Side-chain preferences of a minibinder against an AMP-dependent synthetase and ligase

A methionine, flexible and sulfur-bearing, sits on a helix in the site considered here, part of an AMP-dependent synthetase and ligase from Enterobacteriaceae. The site combines hydrophobic and basic helical residues with short strands and an acidic loop. All structures and binding outcomes below come from computation, and none rests on experiment.

Target sequence, possibly a single domain: MESLPGRKKDIIVRGGENISSREVEDILLQHPKIHDACVVAMPDERLGERSCAYVVLKAPHHSLSLEEVVAFFSRKRVAKYKYPEHIVVIEKLPRTASGKIQKFLLRKDIMRRLTQDVCE

Starting 64-residue minibinder: QHFVAINKKRKILYFLHDERFFKMSPKKSLKESAKKIREAAKNDPDAMAEFEKGLKEYLKVLAQ

Modelled complex:
């Protein structure tokens, strides 16, 4: 596949392995609890980057654990390095008027969480 | 786009530039880490200014 505009920006480099955020997002969207998903990099001391999945659930009172996501990816036989390593459940993804996800807002949220030692 | 954040407890500076994360910590050479960040931001004056401002604050944190 020839590189598309923004393809480089959709890559998470985890310990020298390249993860397509789009691939992970597409798998997440197959999960019966997930309405919307966006995967972004987060910094990691040992690996350089790790993947963090922001998810919007189909029902606002539901929950989704990392363990549930891992089990789902395992059933899909996804390579383990591609598994999301942090899940953040949010009410709504930040989008422009044209519907484009504002990933930089999610990346800033990750940095705020890292300065507060609350990233899980 | 670019952003600087400092975890004062762990003494880590994070720099987000061109959708990539960079970091500095006392466990690694600050000189080499700053060199990598400056190389990444060399053609982006606003990002460079943000990094240099954050680095100044970070060095104050390390001095405490």
């Amino acid at each position: 596949m020839e590189s598309l505009p923004g393809r480089k920006k959709d890559i998470i480099v985890r310990g020298g392995e390249n993860i397509s955020s789009r691939e992970v997002e597409d798998i997440l969207l197959q999960h019966p609890k997930i309405h919307d998903a966006c995967v972004v990099a987060m910094p990691d001391e040992r690996l350089g980057e790790r993947s963090c999945a922001y998810v919007v659930l189909k029902a606002p009172h539901h929950s989704l654990s990392l363990e549930e996501v891992v089990a789902f990816f395992s059933r899909k036989r996804v390579a383990k390095y591609k598994y999301p390593e942090h899940i953040v459940v949010i009410e709504k993804l930040p989008r422009t008027a044209s519907g484009k996800i504002q990933k930089f807002l999610l990346r800033k949220d990750i940095m705020r969480r890292l300065t507060q030692d609350v990233c899980e | 786009q670019h952003f600087v954040a400092i975890n004062k407890k762990r003494k880590i500076l994070y720099f987000l530039h061109d959708e990539r994360f960079f970091k500095m910590s006392p466990k690694k050479s600050l000189k080499e880490s700053a060199k990598k960040i400056r190389e990444a931001a060399k053609n982006d004056p606003d990002a460079m200014a943000e990094f240099e401002k954050g680095l100044k604050e970070y060095l104050k944190v390390l001095a405490q």

That methionine is target M111. Each mutant is made from and compared with the incumbent, the best design so far, and a mutation is carried forward only if its mutant becomes the incumbent.

(1) F3M, in the binder's first strand, ranks far better and becomes the incumbent. The starting design cannot be placed reliably on the target, whereas the mutant settles with M3 against target K108 and M111. An unbranched, flexible side chain plausibly fits beside the methionine and the lysine's hydrocarbon stem more easily than a rigid ring does.

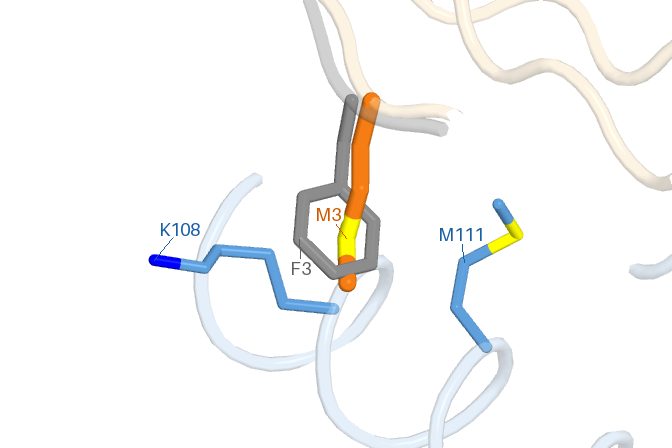
F3M with target K108 and M111; close-ups show the old side chain in gray, the new one in orange and target residues in blue. Here and below, any dashes link polar atoms that lie close in one sampled model; some don't hold up in repeat predictions, and the text doesn't count them.

(2) E19D, in a binder loop, leaves predicted binding essentially unchanged and is not kept. Both acids lie against target K9 and R107, and the shorter aspartate also forms a salt bridge with R107. That pairing brings no evident gain, perhaps because water competes for both charges.

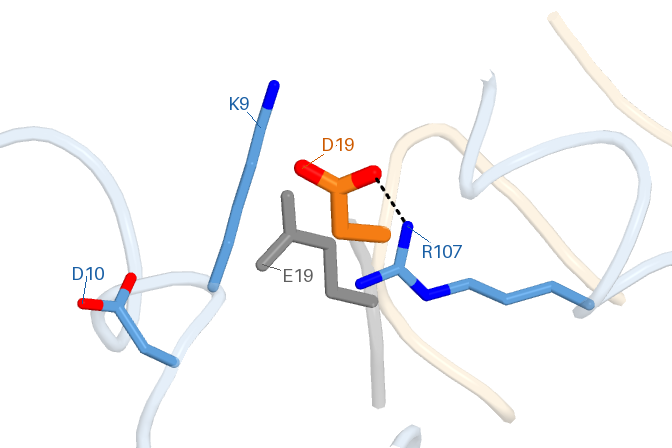
E19D with target K9, D10 and R107.

(3) With N7H, in the first strand, the design ranks lower. Asparagine hydrogen-bonds to target D117 and the backbone of L114 while touching T115. Histidine keeps the D117 bond and rests against T115 and D117, but loses the backbone bond, which may require the geometry of the smaller amide.

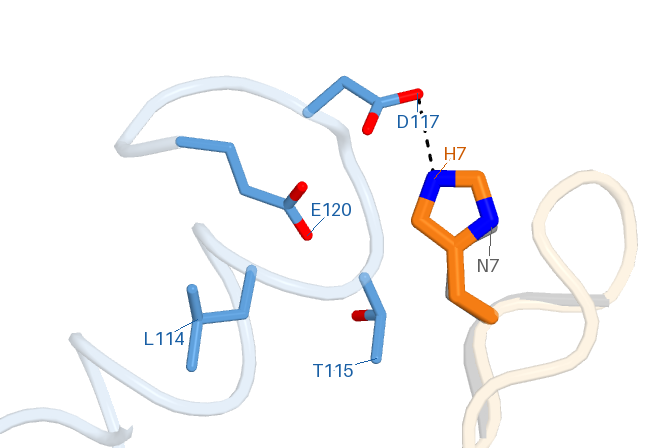
N7H beside target L114, T115, D117 and E120.

(4) Y14V, in the second strand, comes out far behind in the prediction. Tyrosine covers target P43, M111 and L114 and hydrogen-bonds to E120; with valine, no dependable binding arrangement emerges. The short, branched side chain probably cannot span this hydrophobic patch, and it has no hydroxyl to offer.

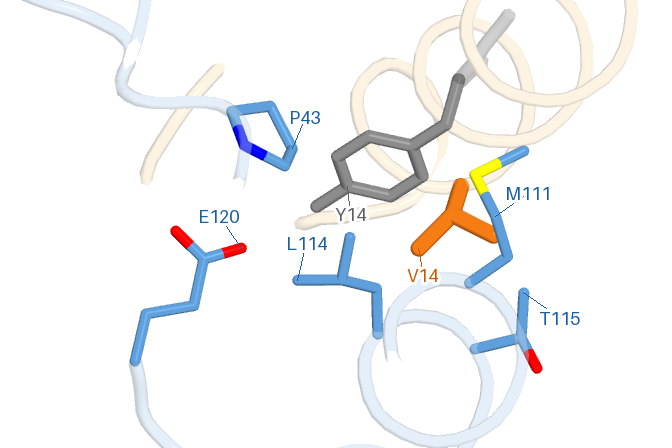
Y14V laid onto the incumbent's pose, with target P43, M111, L114, T115 and E120.

(5) The loop mutation K28M ranks about level with the incumbent, which stays. Methionine gives up the lysine's hydrogen bond to the backbone of target E45 and finds no lasting contact, while binder K23 loses its salt bridge to E45. These polar links appear to contribute little overall.

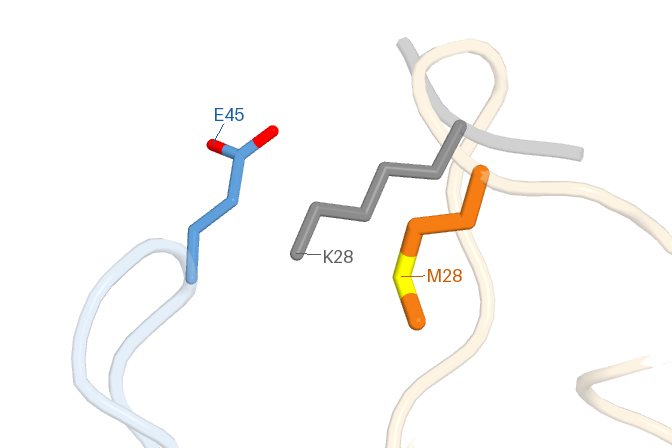
K28M near target E45.

(6) Predicted binding is reduced by M3W. Tryptophan meets the same target residues as methionine, K108 and M111, and binder R10 gains a contact with target E120, so the contacts do not explain the decline. Together with the starting phenylalanine, the result suggests that aromatic rings suit this first-strand position less well.

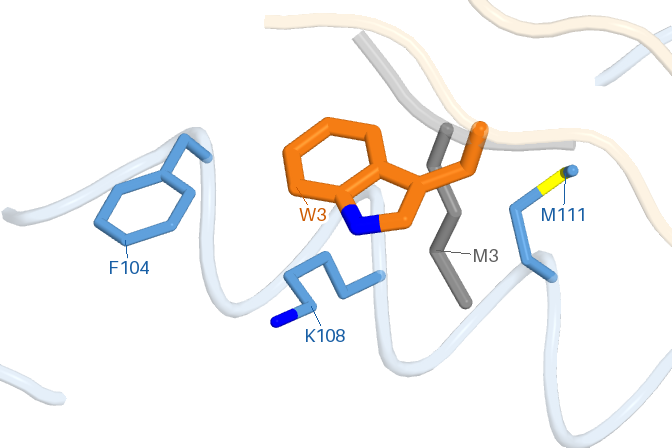
M3W with target F104, K108 and M111.

(7) F21L, in the third strand, ranks far worse. Phenylalanine lies among target A41, M42, P43, R107, I110 and M111, and its backbone hydrogen-bonds to E49. With leucine the binder's placement becomes uncertain. Hydrophobicity alone seems insufficient where the target's strand meets its helix, and a broad, flat ring may be needed to fill the space.

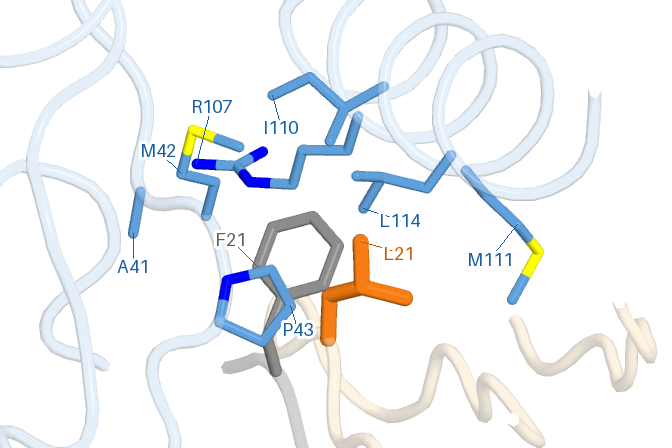
F21L among target A41, M42, P43, R107, I110, M111 and L114.

(8) I6K, in the first strand, also ranks far lower. Isoleucine only grazes target T115, so direct contacts do not account for the mutant's lack of a well-defined complex. Replacing a strand-favoring hydrophobic residue with a charged one may instead disturb the binder's own fold.

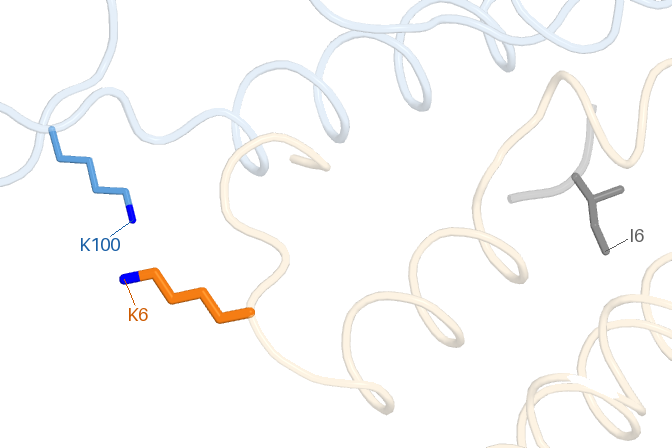
I6K laid onto the incumbent's pose, with target K100.

(9) Y14N sharply reduces predicted binding. The model no longer settles on an interface, where tyrosine had engaged target P43, M111, L114 and E120. Asparagine can form hydrogen bonds, but it presumably has too little reach for E120 and too little nonpolar surface for the rest.

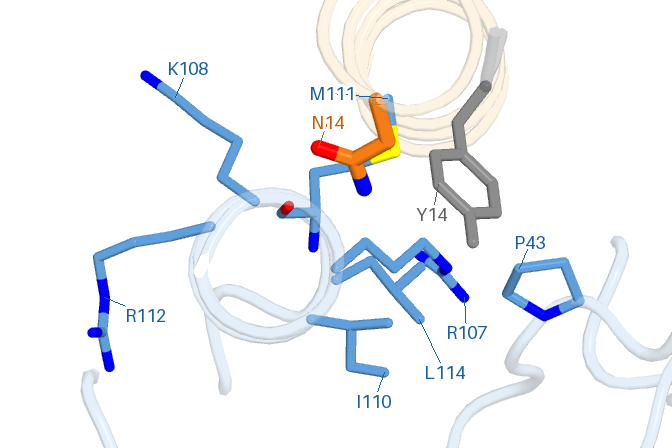
Y14N superimposed on the incumbent's pose, with target P43, R107, K108, I110, M111, R112 and L114.

(10) L16W, in the second strand, falls far behind in the prediction. Leucine nestles against target F104, R107 and M111, while the tryptophan mutant cannot be positioned with confidence. The bulky indole probably crowds a stretch of helix that a medium-sized aliphatic side chain already fits.

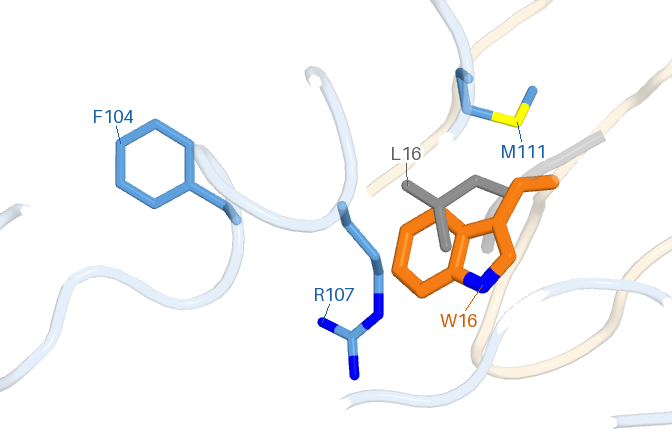
L16W with target F104, R107 and M111.

(11) The Y14M mutant ranks far worse. Methionine is long and hydrophobic, seemingly suited to target P43, M111 and L114, yet no reliable complex results. Valine, asparagine and methionine all lack both the ring and the hydroxyl that can bond to target E120, so the importance of those features cannot be separated.

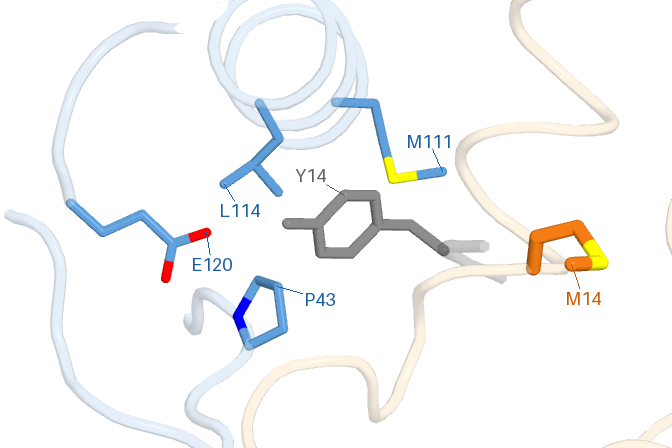
Y14M laid onto the incumbent's pose, with target P43, M111, L114 and E120.

(12) N7S ranks lower than the incumbent. Serine retains the hydrogen bond to target D117 but loses the T115 contact and the bond to the L114 backbone. Since histidine forfeits that same backbone bond, it is the likeliest source of asparagine's advantage.

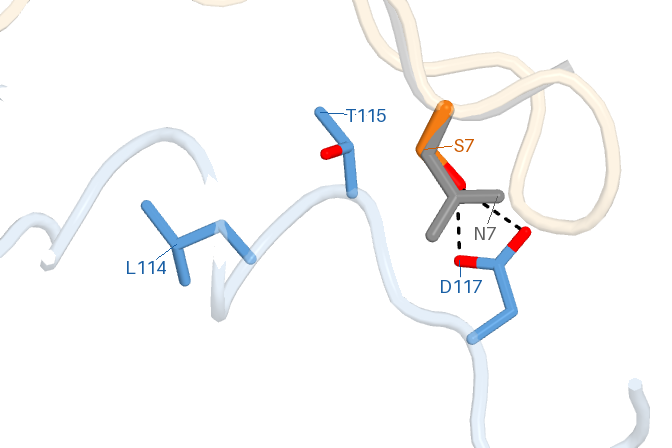
N7S beside target L114, T115 and D117.

(13) F21W greatly improves predicted binding, and this mutant becomes the incumbent. Tryptophan preserves the phenylalanine's contacts, extends its packing to target E49 and L114, and adds a hydrogen bond to the backbone of A41. A larger ring with an NH donor plausibly fills the space better while satisfying a backbone carbonyl. Nearby, binder M3 gains target F104, and both M3 and L16 lose contact with M111.

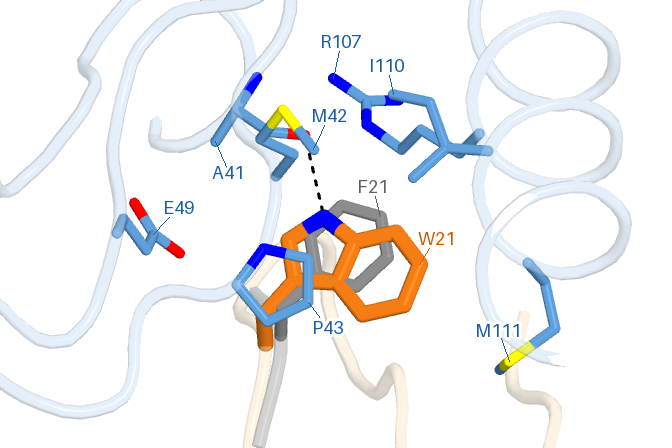
F21W among target A41, M42, P43, E49, R107, I110 and M111.

(14) K28R makes no appreciable difference to the ranking and is set aside. Arginine keeps the hydrogen bond to the backbone of target E45 and exchanges simple contact with that residue for a salt bridge. As with methionine, this loop position seems to have little influence.

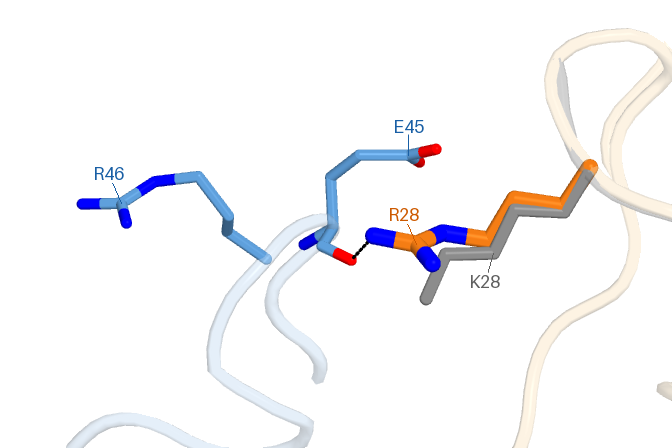
K28R near target E45 and R46.

(15) After V4T, in the first strand, predicted binding is about the same, and valine stays. Either residue merely brushes target M111. Threonine has the same branched shape and likewise suits a strand, which may be why its hydroxyl is tolerated.

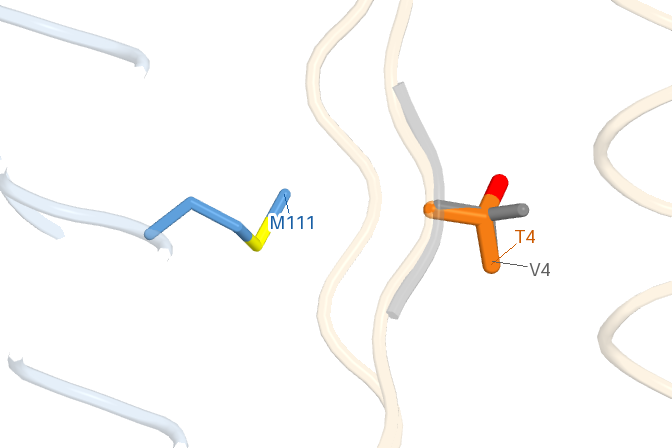
V4T with target M111.

(16) M3T comes out behind in the prediction. Methionine now reaches target F104 and K108, whereas threonine touches only M111. Binder Y14 also loses target M111, and K28 no longer leans on target E45. Position 3 apparently benefits from length as well as flexibility.

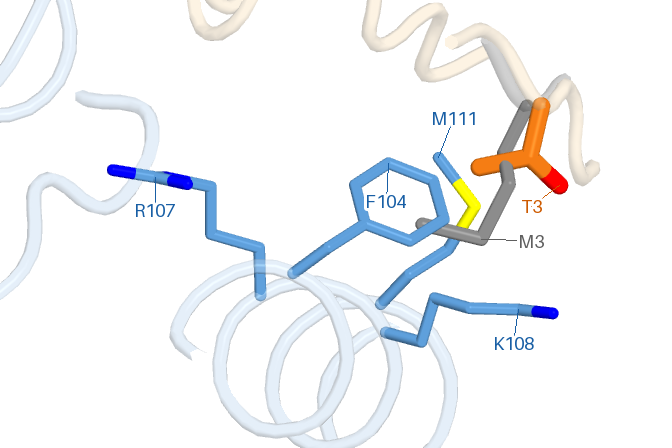
M3T with target F104, R107, K108 and M111.

(17) A63N, in the binder's second helix, ranks about the same and is not retained. Neither residue makes a persistent contact with the target, consistent with a neutral result. Binder K28 again stops resting against target E45, here without evident cost.

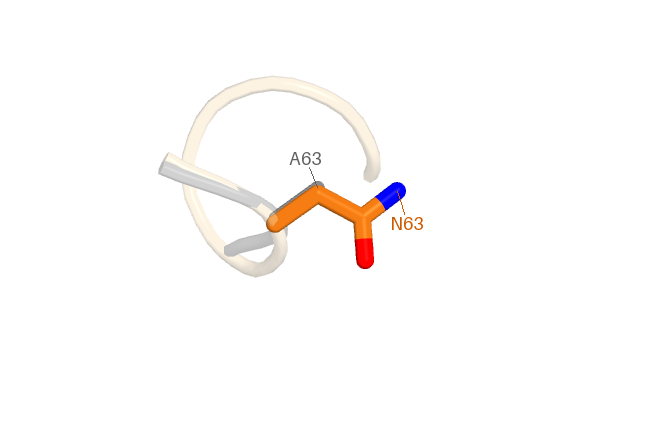
A63N, with no target residue close enough to be drawn.

(18) K23V, in the third strand, ranks higher and becomes the incumbent. Valine gives up the lysine's salt bridge to target E45 but still touches that residue and adds P43. Binder R10 now pairs with E45, binder I12 rests against it, and Y14 gains target T115. Packing is lost between binder N7, W21 and K28 and target T115, L114 and E45, respectively. The gain may come from placing a compact, strand-favoring hydrophobe against the proline while another residue takes over the charge pairing.

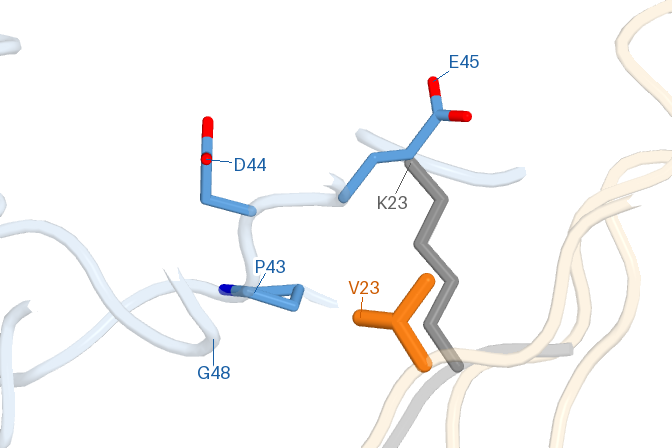
K23V beside target P43, D44, E45 and G48.

The best design overall carries F3M, F21W and K23V. It ranks far better than the start, and its interface is predicted with confidence.

Final sequence: QHMVAINKKRKILYFLHDERWFVMSPKKSLKESAKKIREAAKNDPDAMAEFEKGLKEYLKVLAQ

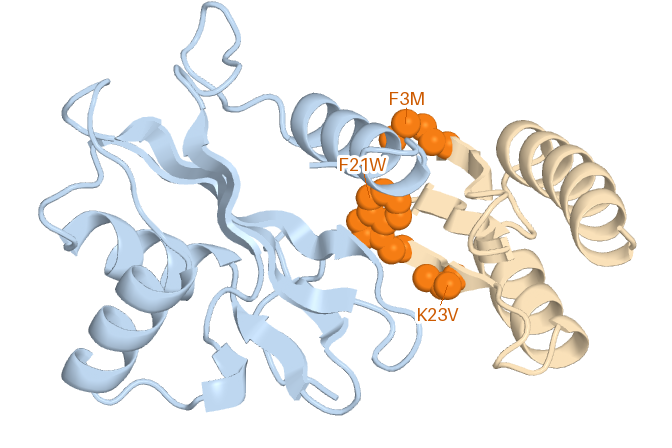
The whole final complex, with the target pale blue, the binder pale orange and side chains that differ from the start as orange spheres.

Against this target, the predictions favor binder strands that present well-fitted hydrophobic side chains to the surface between target P43 and the helix bearing M111. Binder position 21 does best with tryptophan, which spans strand and helix and bonds to the backbone of target A41. Position 14 favors tyrosine over target P43, M111 and L114, and position 16 favors leucine against target F104 and R107. Around these, the preferred residues are a flexible methionine at 3, a compact valine at 23, and an asparagine at 7 that reaches the backbone of target L114.

Binder R10, E19 and R20 complement the charges of target E45, R107 and E49 in the final model, although the salt bridges added by mutation at 19 and 28 bring no predicted gain. The predictions argue against replacing the rings at 14 or 21 with smaller nonaromatic side chains, crowding 16 with tryptophan, placing a ring or a short threonine at 3, exchanging the amide at 7 for histidine or serine, and putting lysine in place of the hydrophobic residue at 6.